Engineer: Which surface of the target does the binder cover?

Analyst: A largely nonpolar patch of helix and neighbouring loops, with charged residues nearby, on a ketosteroid isomerase-like protein from Azoarcus. Both the complexes and the binding outcomes are computed, with nothing measured.

Engineer: The target sequence is: MNDKTLSGNADQAAVREVLERWLAAARKSDLDGIFSCYADEIVAYDAILALRIAGTEAYRKHWQACIEMCPGPVLFQMGELKVEAGTDVAFAFYLLRCGAVDDKGAEQASWMRVTVCLKKKAAGWRIVHEHFSAPFDPQTNKAMFNLAP

The starting binder, a 92-residue minibinder, is: FYFDEYEVEKPGLVAWAKLEKDDDGNNVARVYARRNGRTTEVDSVSFPPDENPVLMNASLEEADDDDYLVVRMLTLLDGESSVRVAVVNLDR

This is the structural model for those sequences.
Amino acid sequence: MNDKTLSGNADQAAVREVLERWLAAARKSDLDGIFSCYADEIVAYDAILALRIAGTEAYRKHWQACIEMCPGPVLFQMGELKVEAGTDVAFAFYLLRCGAVDDKGAEQASWMRVTVCLKKKAAGWRIVHEHFSAPFDPQTNKAMFNLAP
Amino acid sequence: FYFDEYEVEKPGLVAWAKLEKDDDGNNVARVYARRNGRTTEVDSVSFPPDENPVLMNASLEEADDDDYLVVRMLTLLDGESSVRVAVVNLDR
Repeated sequence: MNDKTLSGNADQAAVREVLERWLAAARKSDLDGIFSCYADEIVAYDAILALRIAGTEAYRKHWQACIEMCPGPVLFQMGELKVEAGTDVAFAFYLLRCGAVDDKGAEQASWMRVTVCLKKKAAGWRIVHEHFSAPFDPQTNKAMFNLAP
Repeated sequence: FYFDEYEVEKPGLVAWAKLEKDDDGNNVARVYARRNGRTTEVDSVSFPPDENPVLMNASLEEADDDDYLVVRMLTLLDGESSVRVAVVNLDR
């Protein structure tokens, strides 16, 4: 049962550190910091626009565009983080409050669901896939941005 | 996310941008203003058939006694995301 408990604890801690580095970089709109967390083969299912975004070049352009849309300081808050790590692959899921402060100083933010898949590379753990979403209201066909933990 | 409408206001003026479809089914961002209970469509921004705008933000700006709505629109064309900016005079 626990023949890899010490290795698993170290790997879970390392994956958590990658996600914390991602979060700190995202809060600063630090694209280099954000992309230090991604593998070259990243595939993202973002909540908006494209069905999928593959590779760091396309995904960096998408991140840049989203940051440019923010009228003020960005908001990112992670909650309910769960991490499961093996020796060479891992996954995590959490709730993420995303948004920005508008021109009047009000927070314009929504909670989303996030799933992240990682691989262990020579230089450390890297995100190979992430998926952001909000649930739909089936009666209106609209995403539900008013939900909270 | 379907951010298809963004509204801003100040005393005496409410303005918003909304993503709609034109008569040919193409995407269009329409800009509206309401003053004294009267709503008008002030301007619009058309997109080609293969460009997919998403919701935008907007801000009110004042210049030379006119009010302007500055609309930023996140778009997708050929798998590439970008931002388009429209500056709309609300007093015309």

What does p.Tyr2Met do in the binder?

Analyst: Predicted binding is essentially unchanged. This loop tyrosine only grazes target Phe145, and methionine finds no lasting contact, so little seems to be at stake. Tyrosine stays.

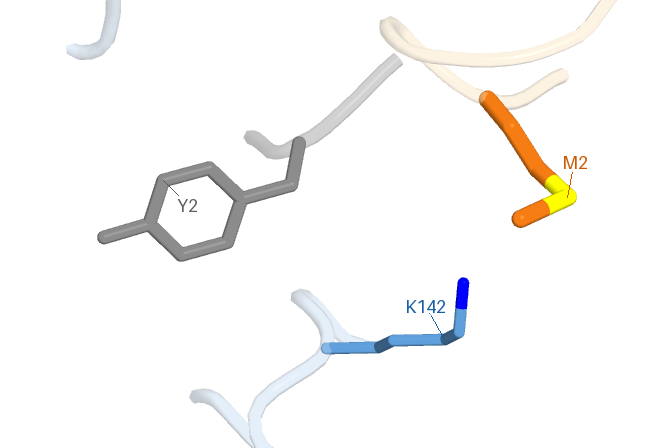
The p.Tyr2Met site near target Lys142, with the old binder laid onto the new pose, the old side chain gray, the new one orange and target residues blue. In every panel, a dashed line is a polar contact in that particular model; the text follows the consensus of the predictions, so the two can differ.

Engineer: What about p.Ser81Glu, in strand 7?

Analyst: That mutant is predicted to bind better and becomes the best design so far. Like serine, glutamate touches and hydrogen-bonds to target His62, but it also reaches target Leu49. The extra length may be what helps, though other contacts change too: binder Met56 meets target Cys66, while contacts with target Lys61, Ala65 and Met69 are lost.

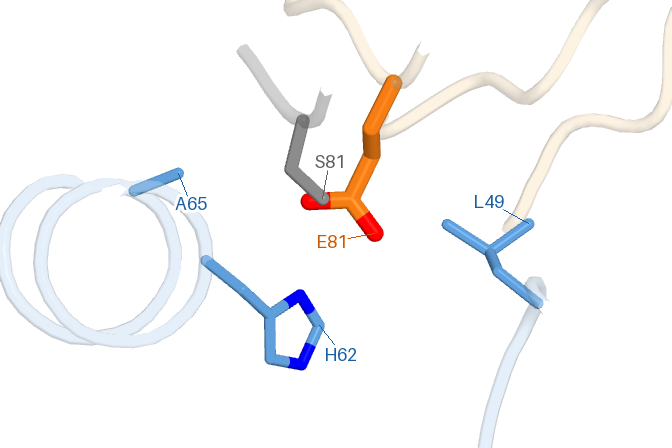
The p.Ser81Glu site with target Leu49, His62 and Ala65.

Engineer: With Glu81 in place, how does p.Val45Ile fare?

Analyst: It makes no real difference to predicted binding. Neither side chain at this strand 4 position holds a contact with the target, so valine remains.

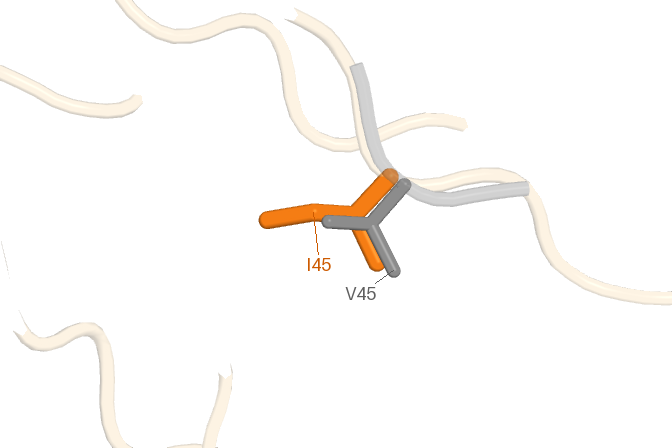
The p.Val45Ile site, with no target residue close enough to draw.

Engineer: And p.Leu74Gln, in strand 6?

Analyst: Predicted binding stays about level, and leucine is retained. Leucine rests against target Leu49 and Met69, whereas glutamine meets Leu49 and Ala65. Binder Arg72 picks up Met69, which may compensate.

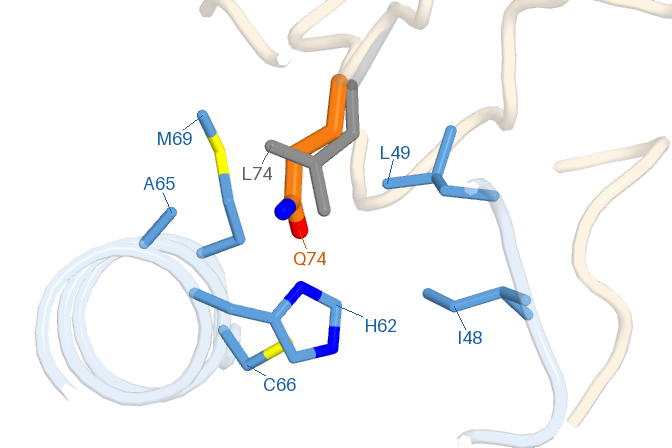
The p.Leu74Gln site with target Ile48, Leu49, His62, Ala65, Cys66 and Met69.

Engineer: What happens next door, with p.Thr75Met?

Analyst: It is expected to hurt, so threonine stays. Both residues merely brush target Leu49, but the pose shifts: binder Phe3 leaves target Ile48 and Phe145, and binder Phe1 settles against target Cys70, Phe76 and Gly99. The effect is probably indirect.

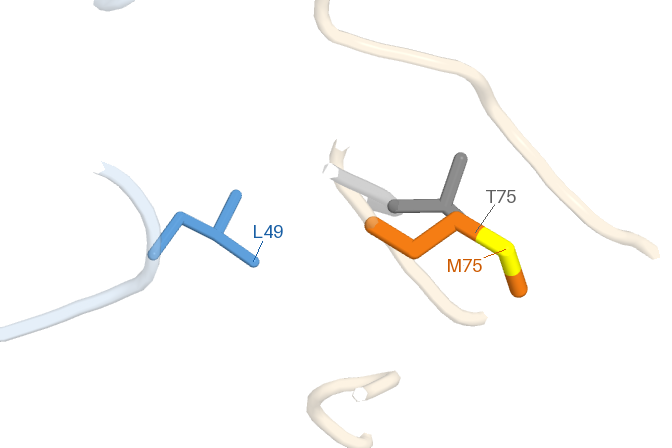
The p.Thr75Met site with target Leu49.

Engineer: How about p.Val83Lys, in strand 7?

Analyst: Predicted binding is greatly improved, making this the best design so far. Valine touches target Met69. Lysine keeps that contact, adds Ala65 and forms a salt bridge with Glu68 on the same helix. A long hydrocarbon stem with a positive tip plausibly suits a nonpolar patch beside an acid. The pose also moves, bringing binder Tyr2 onto target Ala47 and Ile48, while binder Phe3 loses contacts and binder Asn57 gives up its hydrogen bond to the target Met69 backbone.

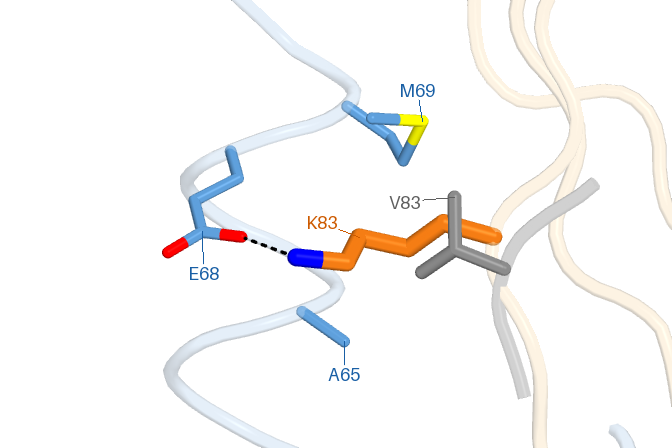
The p.Val83Lys site with target Ala65, Glu68 and Met69.

Engineer: Carrying Lys83 forward, what does p.Glu81Leu do?

Analyst: This mutant is predicted to bind about as well, and glutamate stays. Leucine gives up the hydrogen bond to target His62 and only skims Leu49, Lys61, His62 and Ala65. That suggests the hydrogen bond is dispensable.

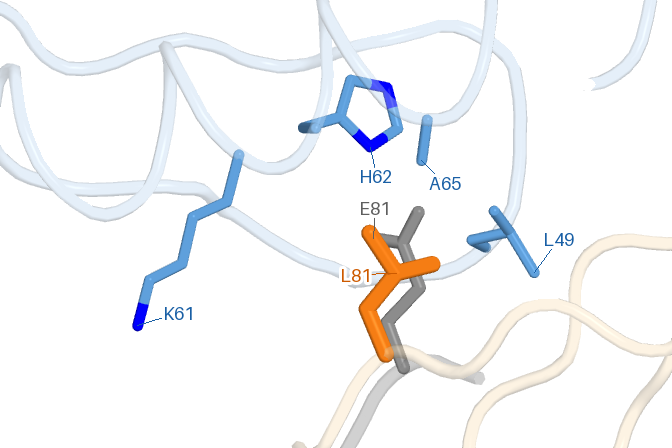
The p.Glu81Leu site with target Leu49, Lys61, His62 and Ala65.

Engineer: And p.Leu60Ile, in strand 5?

Analyst: It is expected to help, and the mutant is now the best design so far. Either residue makes only glancing contact with target Asp103, so the contacts don't explain the gain. Isoleucine's branching generally suits strands, but that is only a guess here.

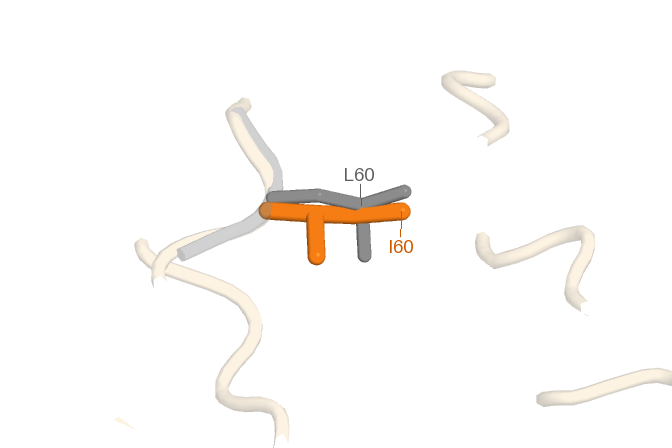
The p.Leu60Ile site, with no target residue near enough to show.

Engineer: With Ile60 included, what comes of p.Tyr6Phe?

Analyst: Predicted binding holds steady, so tyrosine remains. Both rings lie against target Gln108 from strand 1, suggesting the hydroxyl adds little. Binder Phe1 loses touch with target Gly99 at no evident cost.

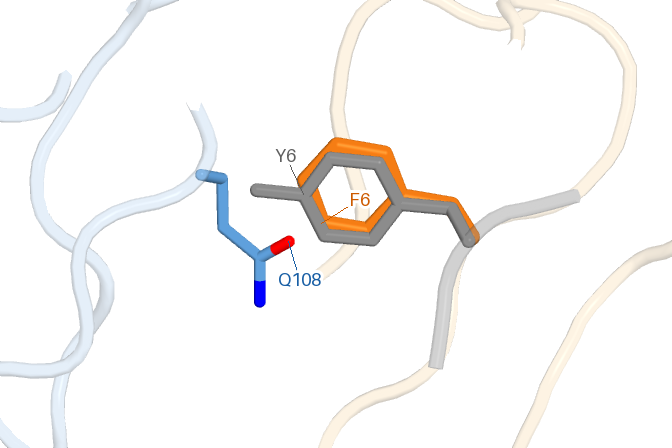
The p.Tyr6Phe site with target Gln108.

Engineer: What about p.Val54Ala, in strand 5?

Analyst: There is little change in predicted binding, and valine is kept. Valine covers target Ile48 and Leu49, alanine only Leu49. Binder Met56 takes over Ile48, perhaps making up for it, although binder Leu74 and Glu81 come away from Leu49.

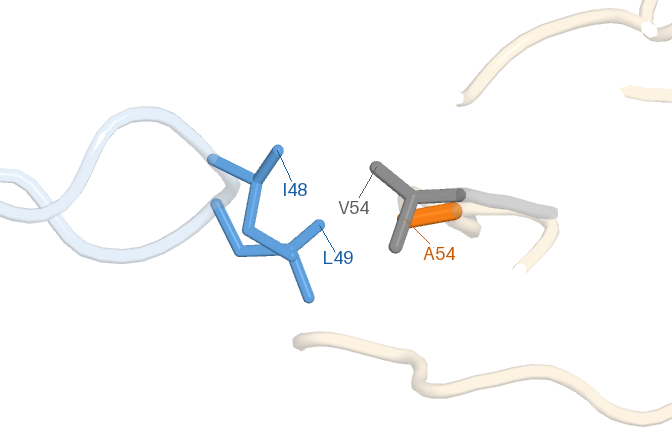
The p.Val54Ala site with target Ile48 and Leu49.

Engineer: How does p.Glu81Phe compare?

Analyst: Predicted binding is weaker, so glutamate stays. The ring keeps target Leu49 and His62 and adds Ala50 and Ile53, but the hydrogen bond goes and binder Leu74 loses Leu49. Since leucine is tolerated without that bond, the ring's bulk or shape is the likelier problem.

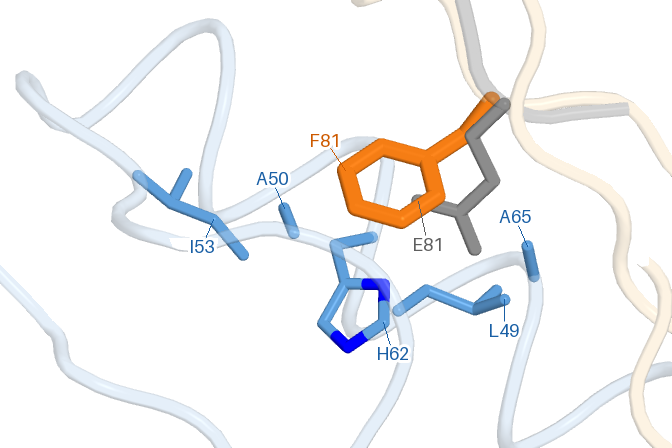
The p.Glu81Phe site with target Leu49, Ala50, Ile53, His62 and Ala65.

Engineer: And p.Lys83Glu?

Analyst: That mutant is predicted to bind far worse, and lysine is retained. Glutamate still touches target Met69, but loses Ala65 and puts a negative charge beside Glu68 in place of the salt bridge. Binder Tyr6, Arg72 and Val85 also lose contacts. Taken with the valine comparison, this points to a preference for positive charge.

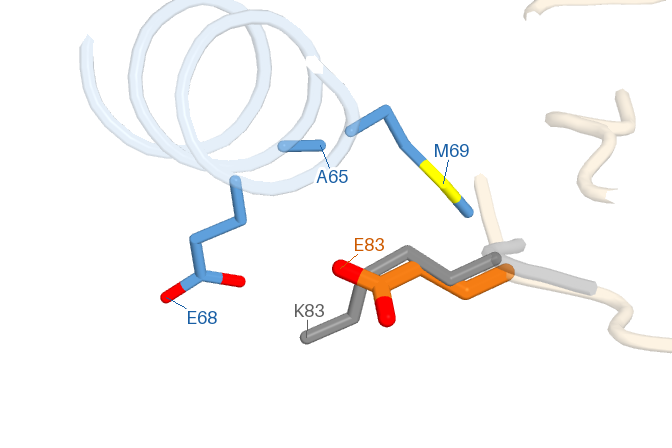
The p.Lys83Glu site with target Ala65, Glu68 and Met69.

Engineer: What does p.Phe1Asp do at the binder's N-terminus?

Analyst: Predicted binding is sharply reduced, so phenylalanine stays. It nestles against target Cys70, Cys98 and Gly99, with a backbone hydrogen bond to Ser110, while aspartate holds no stable contact. A small, charged side chain probably cannot anchor the loop on that mostly nonpolar surface.

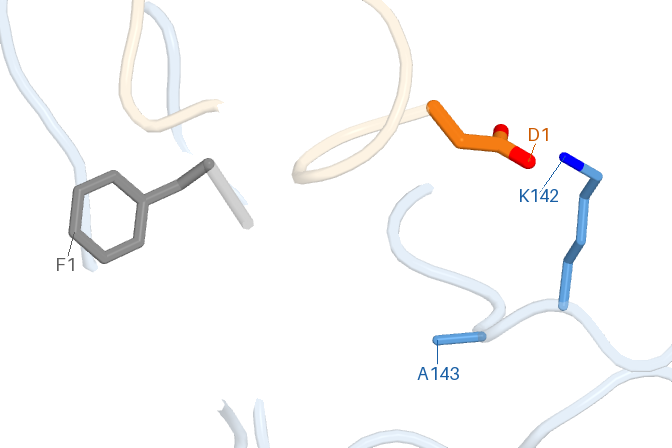
The p.Phe1Asp site near target Lys142 and Ala143, with the old binder laid onto the new pose.

Engineer: What about p.Leu76Val, in strand 6?

Analyst: It is expected to hurt badly and is not kept. Leucine spans target Leu49 and Ala50, but valine reaches only Leu49. Being nonpolar is apparently insufficient without the length.

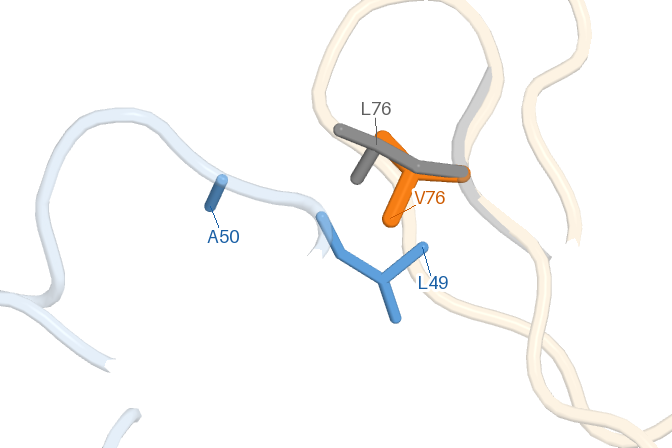
The p.Leu76Val site with target Leu49 and Ala50.

Engineer: And p.Thr75Trp?

Analyst: Predicted binding is much weaker, so threonine remains. Tryptophan, like threonine, just skims target Leu49, leaving the drop unexplained by contacts. With the methionine result, it suggests this position dislikes larger side chains.

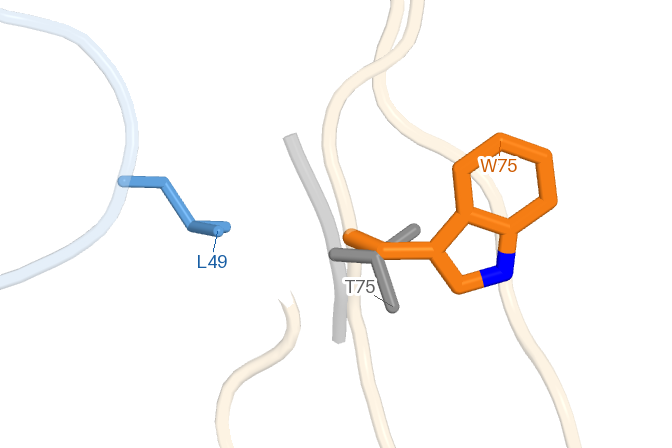
The p.Thr75Trp site with target Leu49.

Engineer: How does p.Leu76Ser fare?

Analyst: The mutant is predicted to bind worse, and leucine stays. Serine keeps target Leu49 and loses Ala50, as valine does, again suggesting that reach matters. The contacts don't say why serine costs less.

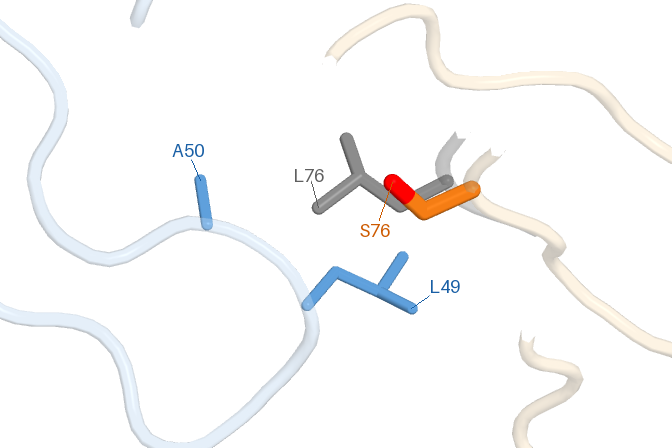
The p.Leu76Ser site with target Leu49 and Ala50.

Engineer: What about p.Asn52Val, in strand 5?

Analyst: Predicted binding is heavily reduced, so asparagine is kept. Both residues only graze target Leu49, yet binder Phe1, Tyr2 and Tyr6 lose target Gly99, Phe145 and Gln108, respectively, while binder Asn57 regains its hydrogen bond to the target Met69 backbone. Asparagine may support the binder's shape or seating.

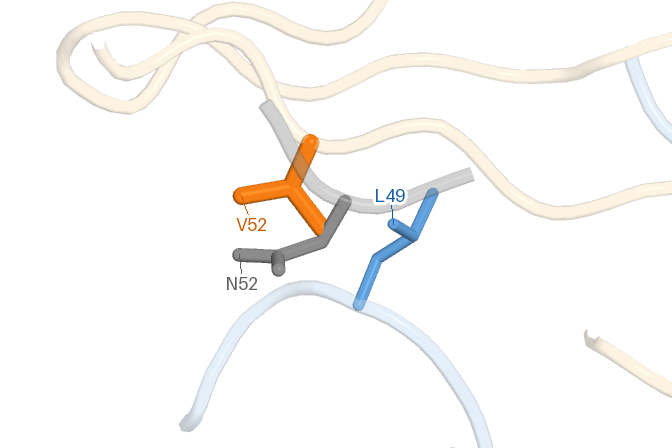
The p.Asn52Val site with target Leu49.

Engineer: Which design is best overall?

Analyst: The one combining p.Ser81Glu, p.Val83Lys and p.Leu60Ile. It is predicted to bind far better than the start, with a confidently modelled interface.

Its sequence is: FYFDEYEVEKPGLVAWAKLEKDDDGNNVARVYARRNGRTTEVDSVSFPPDENPVLMNASIEEADDDDYLVVRMLTLLDGEESKRVAVVNLDR

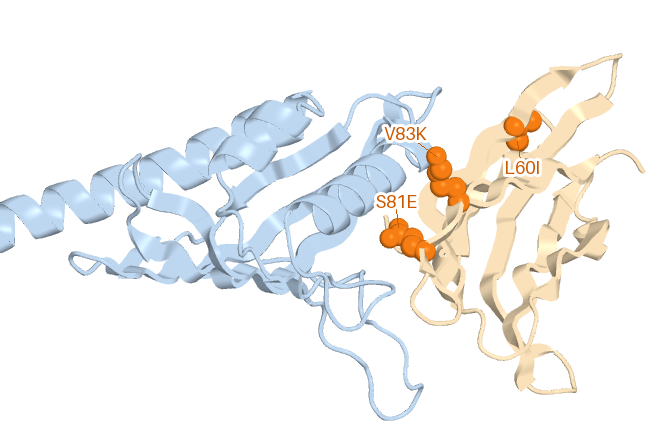
The final complex, with the target pale blue, the binder pale orange and side chains that differ from the start as orange spheres.

Engineer: So what does this target want from a binder?

Analyst: The predictions favor nonpolar cover edged with matching charges. Binder Val54, Met56, Leu74 and Leu76 cover the patch around target Leu49 and Met69, and Phe1 lies against target Cys70 and Cys98. Phenylalanine at binder position 1 and leucine's reach at 76 look important, whereas 54 and 74 tolerate some change.

They also favor a long, positive side chain at binder position 83, facing target Glu68, and a medium-sized one, glutamate or leucine, at 81 near target His62. Binder Asp4 and Glu9 form salt bridges with target Lys142 and Lys104, though no mutation tests them.

On the binder, the predictions argue against acids at 1 or 83, shorter side chains at 76, phenylalanine at 81 and bulk at 75. They prefer isoleucine to leucine at 60 and asparagine to valine at 52, even though those positions hardly meet the target.